Student: The target is translation initiation factor IF-3 from Candidatus Wirthbacteria, possibly just one domain, and the binder is a 72-residue minibinder.

Target: MIKTKQRTNTDIRVPEVRLIDEKGVQLGVVPIAEALRIAEERGLDVVEVSPQAVPPVCKIQNYDKLRYERKKQEEKARKMTRKQELKEIRLTPNTGENDIQIKVNQARKFLEAGDKVSVSIKFMGREITHPQLGKDILQKVKDGLRNVAVVESAPMFERRKLFMIFKPALDEGKK

Starting binder: SIDALYDRLMEEYAQRIEQALDELEAQGVNVEELLDELDEDDDDEDNPAANALDDKIQELWNEFFARMAALS

This is the structural model for those sequences.
């Protein structure tokens, strides 16, 4: 949302700006040279905060400190707001029952964290002559995930992989 | 019964895929190496026989799953 580079000081190339001082007081529309003089006199910077306005809105502030604190706040918000990811769980037709259960438990953890899971089974050699093995494995995974997930994508076979996609169930919904 | 239909579909498609591979072996094709080439991490399109086999297998598998879903 706020991804526009902010121009500061001499990077501001317009003849006039609407100036707000460091305490939030509107100083009105002033020439850019006057805005720079006021900021210099106070040991601060002129920051273009609304470039689309006419004239652009600028604020007198300590930009270096504000940039550092905004960067810290964005890091903190990013940690608090977890982006949903697509995790991959890989199996083969020879995966034993115990190993299938380990993978189901891994998928469960991803789904409980709010992520989607792609479960894929790679077939090699003549394993491709046994589509029932794929069906059986996917059914075991589906059964193991029934309380935490719903199917988003039905089984599809492409490039010797059989896969399906699960997403978190809505009432799993601790986010 | 529905279970008998599932069993017949599984047997039918396993046979159709196996027959396609056996025909290639009868022609002298090393099917195991052909399938291993298809398993590489990037798709090499250098082998038309490998690509044709892969397309046939993919068609049969997706047809199998579509017909199994229709029985559910």
């Amino acid at each position: 949302m706020i991804k526009t580079k902010q121009r500061t000081n001499t990077d501001i190339r317009v003849p006039e700006v609407r100036l707000i001082d460091e305490k939030g007081v509107q100083l009105g529309v002033v020439p850019i040279a006057e805005a720079l003089r006021i900021a210099e006199e106070r040991g601060l910077d002129v920051v273009e905060v609304s470039p689309q306005a006419v004239p652009p809105v600028c604020k007198i502030q300590n930009y270096d400190k504000l940039r550092y604190e905004r960067k810290k706040q964005e890091e903190k918000a990013r940690k608090m707001t977890r982006k949903q990811e697509l995790k991959e769980i890989r199996l083969t037709p020879n995966t034993g029952e115990n190993d299938i259960q380990i993978k189901v438990n891994q998928a469960r953890k991803f789904l409980e964290a709010g992520d989607k899971v792609s479960v894929s089974i790679k077939f090699m050699g003549r394993e491709i002559t046994h589509p029932q093995l794929g069906k059986d494995i996917l059914q075991k995974v589906k059964d193991g995930l029934r309380n935490v997930a719903v199917v988003e994508s039905a089984p599809m076979f492409e490039r010797r992989k059989l896969f399906m996609i699960f997403k978190p169930a809505l009432d799993e919904g601790k986010k | 019964s529905i279970d008998a239909l599932y069993d017949r579909l599984m047997e039918e498609y396993a046979q159709r895929i196996e027959q396609a591979l056996d025909e290639l072996e009868a022609q002298g094709v090393n099917v195991e190496e052909l399938l291993d080439e298809l398993d590489e991490d990037d798709d090499d399109e250098d082998n038309p026989a490998a690509n044709a086999l892969d397309d046939k297998i993919q068609e049969l598998w997706n047809e199998f799953f579509a017909r199994m879903a229709a029985l559910s």

Where does the binder sit?

Tutor: Against a helical stretch of the target including R126, I128, T129, P131 and K135, and the strand and loop from P155 to R160. All structures and binding changes here are computed predictions, without laboratory measurement.

Student: What does Y6F/Q58A do?

Tutor: It is predicted to strengthen binding and becomes the working design. Position 6, in helix 1, stays off the target. In helix 3, alanine keeps touching target F157 but gives up glutamine's contact with E158 and hydrogen bond to the R159 backbone. These contacts don't explain the gain.

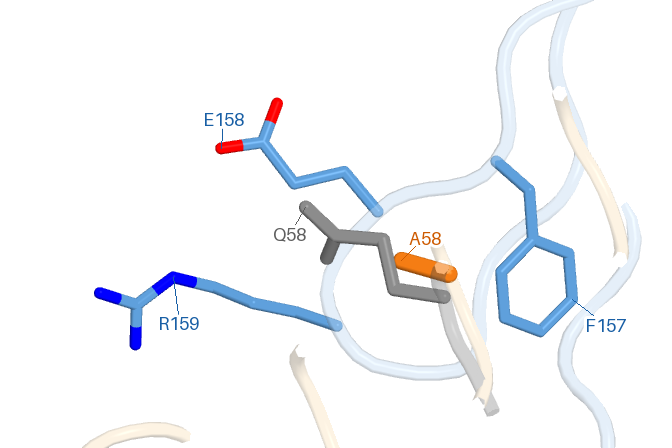
Q58A near target F157, E158 and R159, with the old side chain gray, the new orange and target residues blue. Only one of the repeated predictions is pictured each time, with dashes for its possible hydrogen bonds; a bond that most other predictions lack is treated as absent in the text.

Student: And A14L/I17N/E18I/D39S?

Tutor: Predicted binding weakens sharply, and no reliable complex emerges. Binder I17 lay against target T129 and P131, while E18 and D39 formed salt bridges with R126 and R160. Losing nonpolar contact and charge pairing together may be too much.

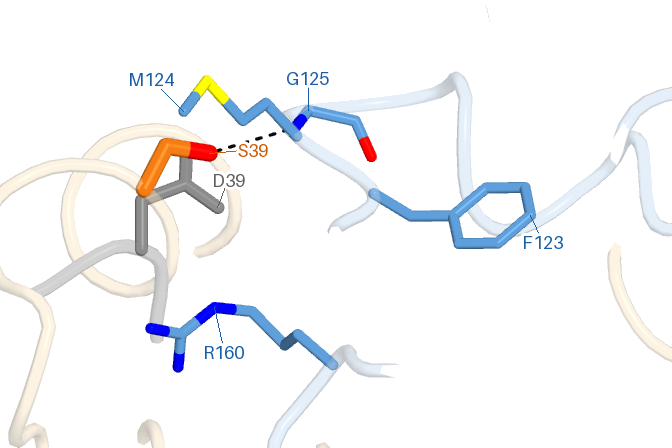
D39S beside target M124, G125 and R160.

Student: What about E18Q/E25Q/D54Q/N62Q?

Tutor: This variant is predicted to weaken binding. The neutral glutamines at 18 and 25 lose their salt bridges to target R126, a plausible cost, although binder D36 and D39 take up that arginine. Q54 gains a hydrogen bond to R160, and Q62 keeps the one to the F157 backbone.

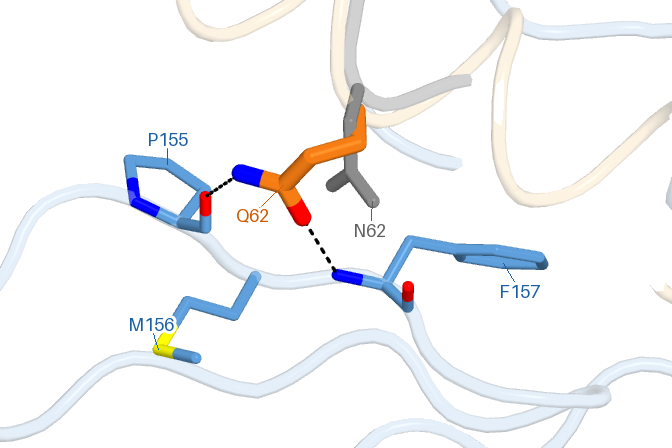
N62Q beside target M156 and F157.

Student: How does E25K/E32L fare?

Tutor: Predicted binding is essentially unchanged, so the working design stays. Both salt bridges to target R126 disappear, and K25 puts a positive charge near it. Binder E18 remains available, and a new D54 bridge to R160 may compensate.

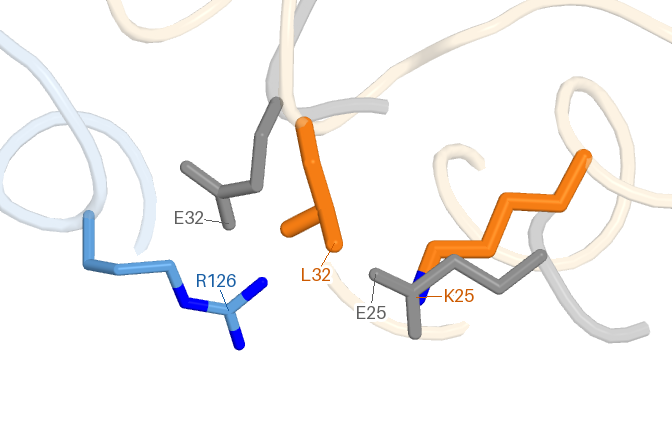
E25K/E32L around target R126.

Student: Y13D/V31D/F64E?

Tutor: A large weakening is predicted, with no dependable placement of the binder. F64 rested against target P131 and K135, whereas Y13 and V31 only grazed the target. Charges at these formerly hydrophobic positions might disrupt the binder's own fold too.

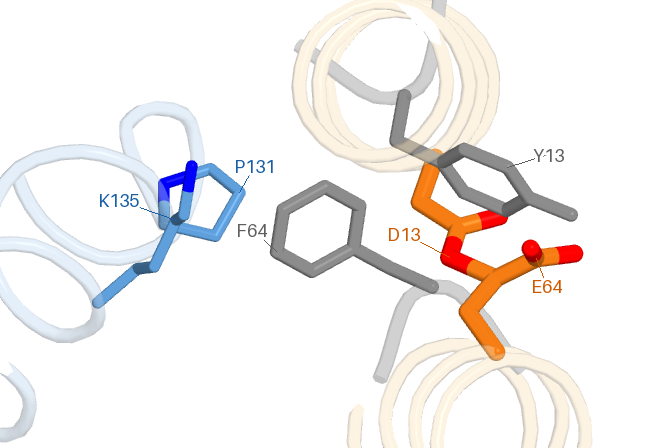
F64E and Y13D near target P131 and K135.

Student: What happens with E32N/N62F?

Tutor: Binding is predicted to weaken. N32, in helix 2, holds target R126 by a hydrogen bond instead of a salt bridge. Phenylalanine at 62 cannot make asparagine's hydrogen bond to the F157 backbone and leaves the interface. Either loss could matter.

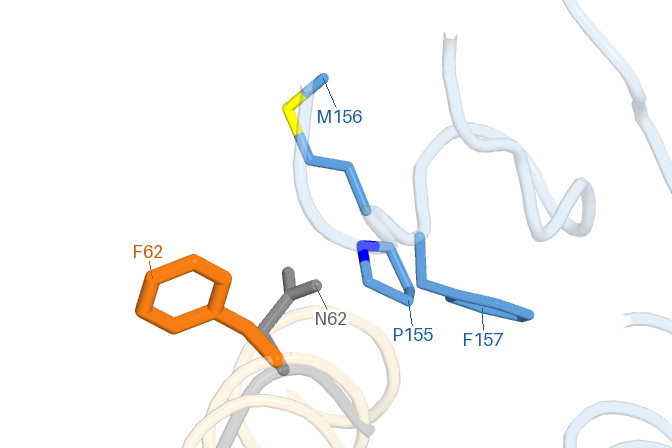
N62F near target M156 and F157.

Student: And I17Y/L38Q?

Tutor: The prediction is weaker binding. Tyrosine still meets target T129 and P131, but Q38 loses leucine's contact with R160. Although new bonds form to R160, binder D39 loses its hydrogen bond to G125 and D41 its salt bridge to K122, perhaps outweighing them.

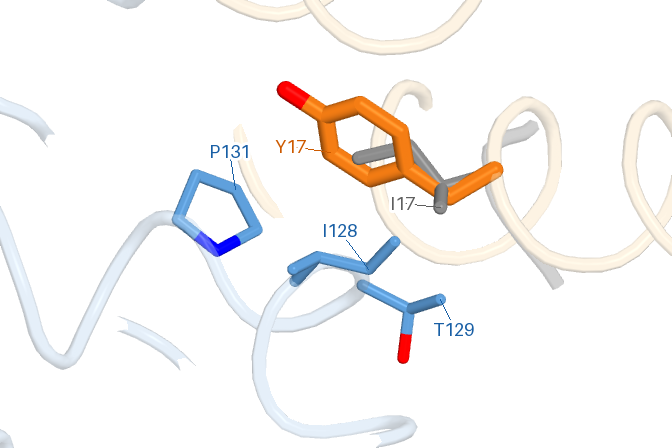
I17Y against target T129 and P131.

Student: What of Y13F/L21E/N62D?

Tutor: It is predicted to weaken binding greatly, leaving no trustworthy arrangement. Binder L21 leaned on target R126, and Y13 brushed P131. Aspartate at 62 lacks asparagine's donor group for the F157 backbone, though no single substitution can be blamed.

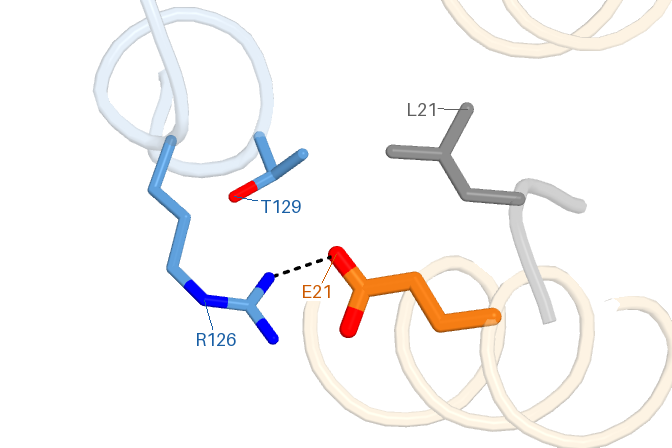
L21E near target R126 and T129.

Student: L21Y/F65L?

Tutor: Much weaker binding is predicted. Y21 keeps target R126 and adds I128, while L65 trades K135 for M156. Elsewhere, binder I17 leaves P131 and A58 leaves F157, so the altered bulk may spoil the fit of neighbouring residues.

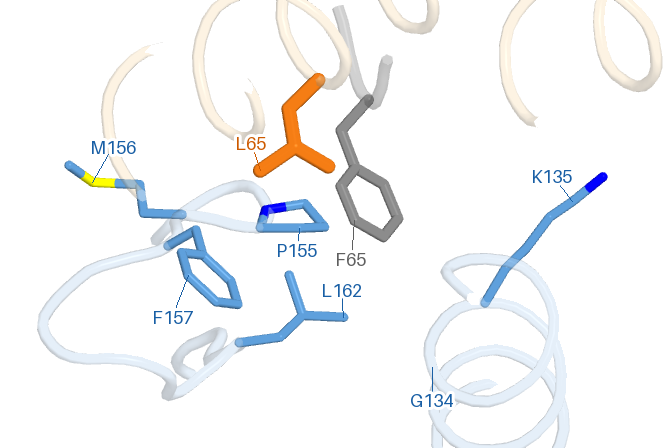
F65L among target K135, P155, M156 and L162.

Student: What does D3E/M10Q/D39Y/D43G do?

Tutor: Predicted binding strengthens, and all four substitutions enter the working design. Positions 3 and 43 lie off the interface, and Q10 touches target Q132 as methionine did. Y39 lies along R159 and R160, replacing aspartate's contacts with M124, G125 and R160. An aromatic ring can suit arginine, but its contribution isn't isolated.

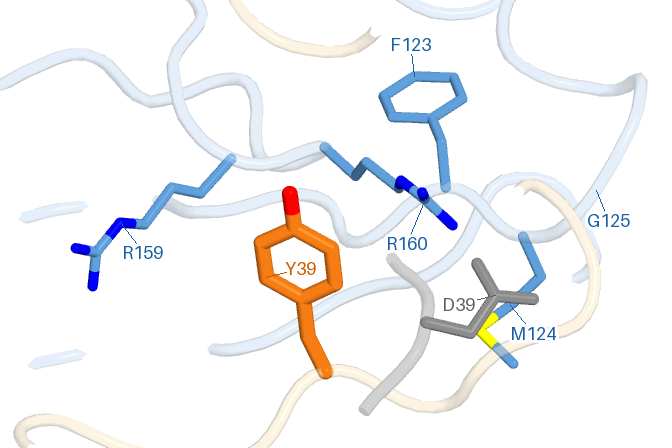
D39Y near target M124, G125, R159 and R160.

Student: And Y39D/F65N?

Tutor: This is predicted to strengthen binding, and it is carried forward. D39 recovers its contact with target M124, hydrogen bond to the G125 backbone and salt bridge to R160. N65 exchanges phenylalanine's contacts with K135, P155 and L162 for M156 and a hydrogen bond to the F157 backbone; an amide suits a strand edge.

The binder also resettles: F6 reaches K135 and P155, and D7 pairs with K135, while I17 leaves T129 and P131 and E18 loses its bridge to R126. The gain may belong to this whole rearrangement.

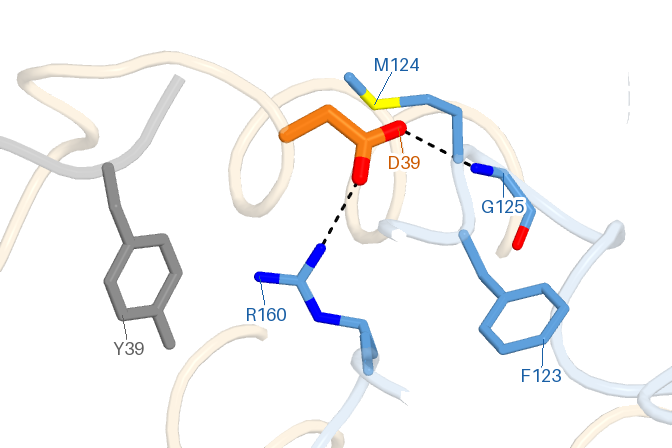
Y39D near target M124, G125 and R160, with the old binder laid onto the new pose.

Student: How about D7L/L35Y/D54F/N65F?

Tutor: Predicted binding falls steeply. L7 loses the salt bridge to target K135, F54 those to R159 and R160, and F65 the hydrogen bond to F157. Y35 exchanges R126 for I128. The binder slides, regaining older contacts that apparently cannot replace those polar links.

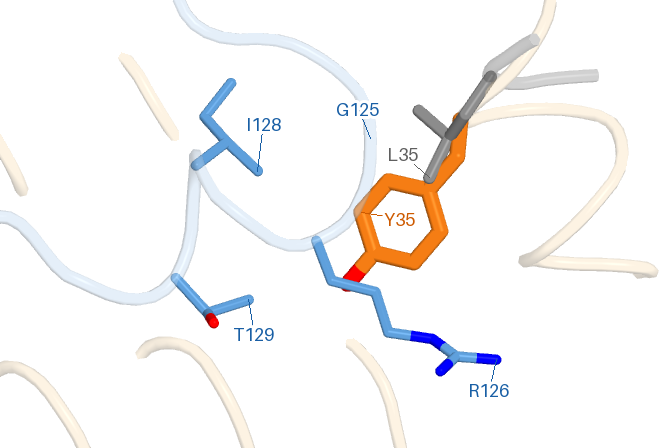
L35Y beside target G125, R126 and I128.

Student: Y13K/L21M/V29I?

Tutor: It is predicted to weaken binding markedly. The binder docks differently, yet M21 touches target R126 as leucine did, and positions 13 and 29 stay off the target. The local contacts leave this unexplained.

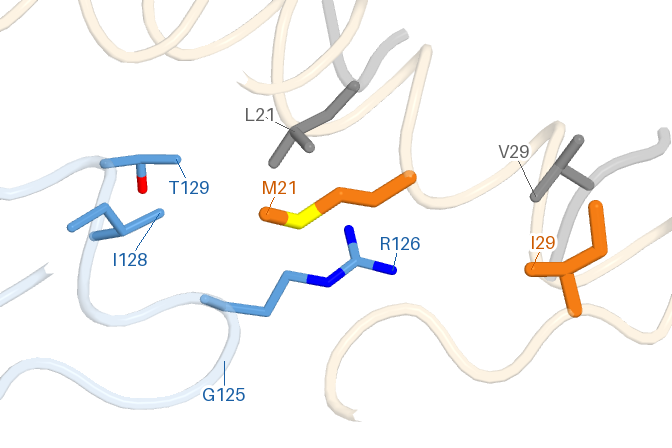
L21M and V29I near target R126 and I128.

Student: And L21M/D22E/E32D?

Tutor: Stronger binding is predicted, making this the working design. Position 21 moves from target R126 to T129, E22 loses aspartate's salt bridge to R126, and the shorter D32 keeps its own. The reason for the gain is unclear. Since L21M also appears in the previous variant, its companions evidently matter.

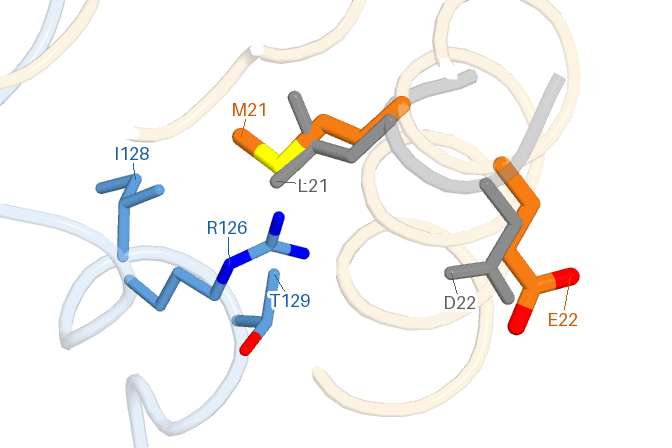
L21M and D22E near target R126 and T129.

Student: What about Q10Y/E25T/D39V/D54E?

Tutor: The variant is predicted to weaken binding substantially. Y10 gains target K135 but loses the hydrogen bond to Q132. T25 gives up the salt bridge to R126, and V39 the one to R160. E54 keeps its charge yet scarcely reaches R159 and R160, suggesting that side-chain length matters there.

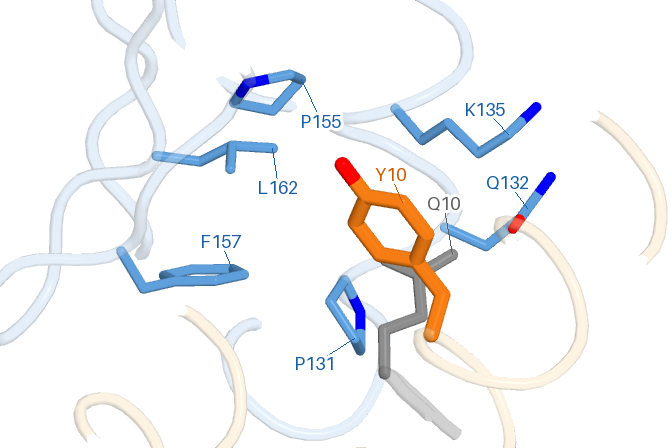
Q10Y near target P131, Q132 and K135.

Student: Which design comes out best, and what does this target want?

Tutor: The one following L21M/D22E/E32D, with a confidently modelled interface and far stronger predicted binding than the start.

Final binder: SIEALFDRLQEEYAQRIEQAMEELEAQGVNVDELLDELDEDDGDEDNPAANALDDKIAELWNEFNARMAALS

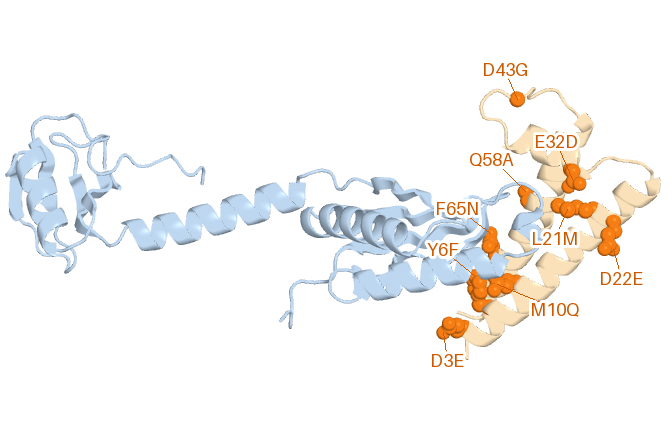
The final complex, with the target pale blue, the binder pale orange and side chains differing from the start as orange spheres.

Tutor: The predictions favor acids facing the target's positive charges: binder D7 at K135, D39 at R160, and D54 at R159 and R160. E25 and D32 meet R126, though acids there seem dispensable in an earlier design.

Nonpolar side chains cover the middle, with binder I57 and W61 on target I128, W61 and F64 on F157, L35 by G125, and F6 by P155. Amides supply hydrogen bonds, Q10 to Q132 and N65 to the F157 backbone.

The predictions disfavor stripping several charge pairs from the final interface, putting charges at hydrophobic positions such as 13 and 64, and replacing N62. Because substitutions always come in groups, these lessons about individual positions remain inferences.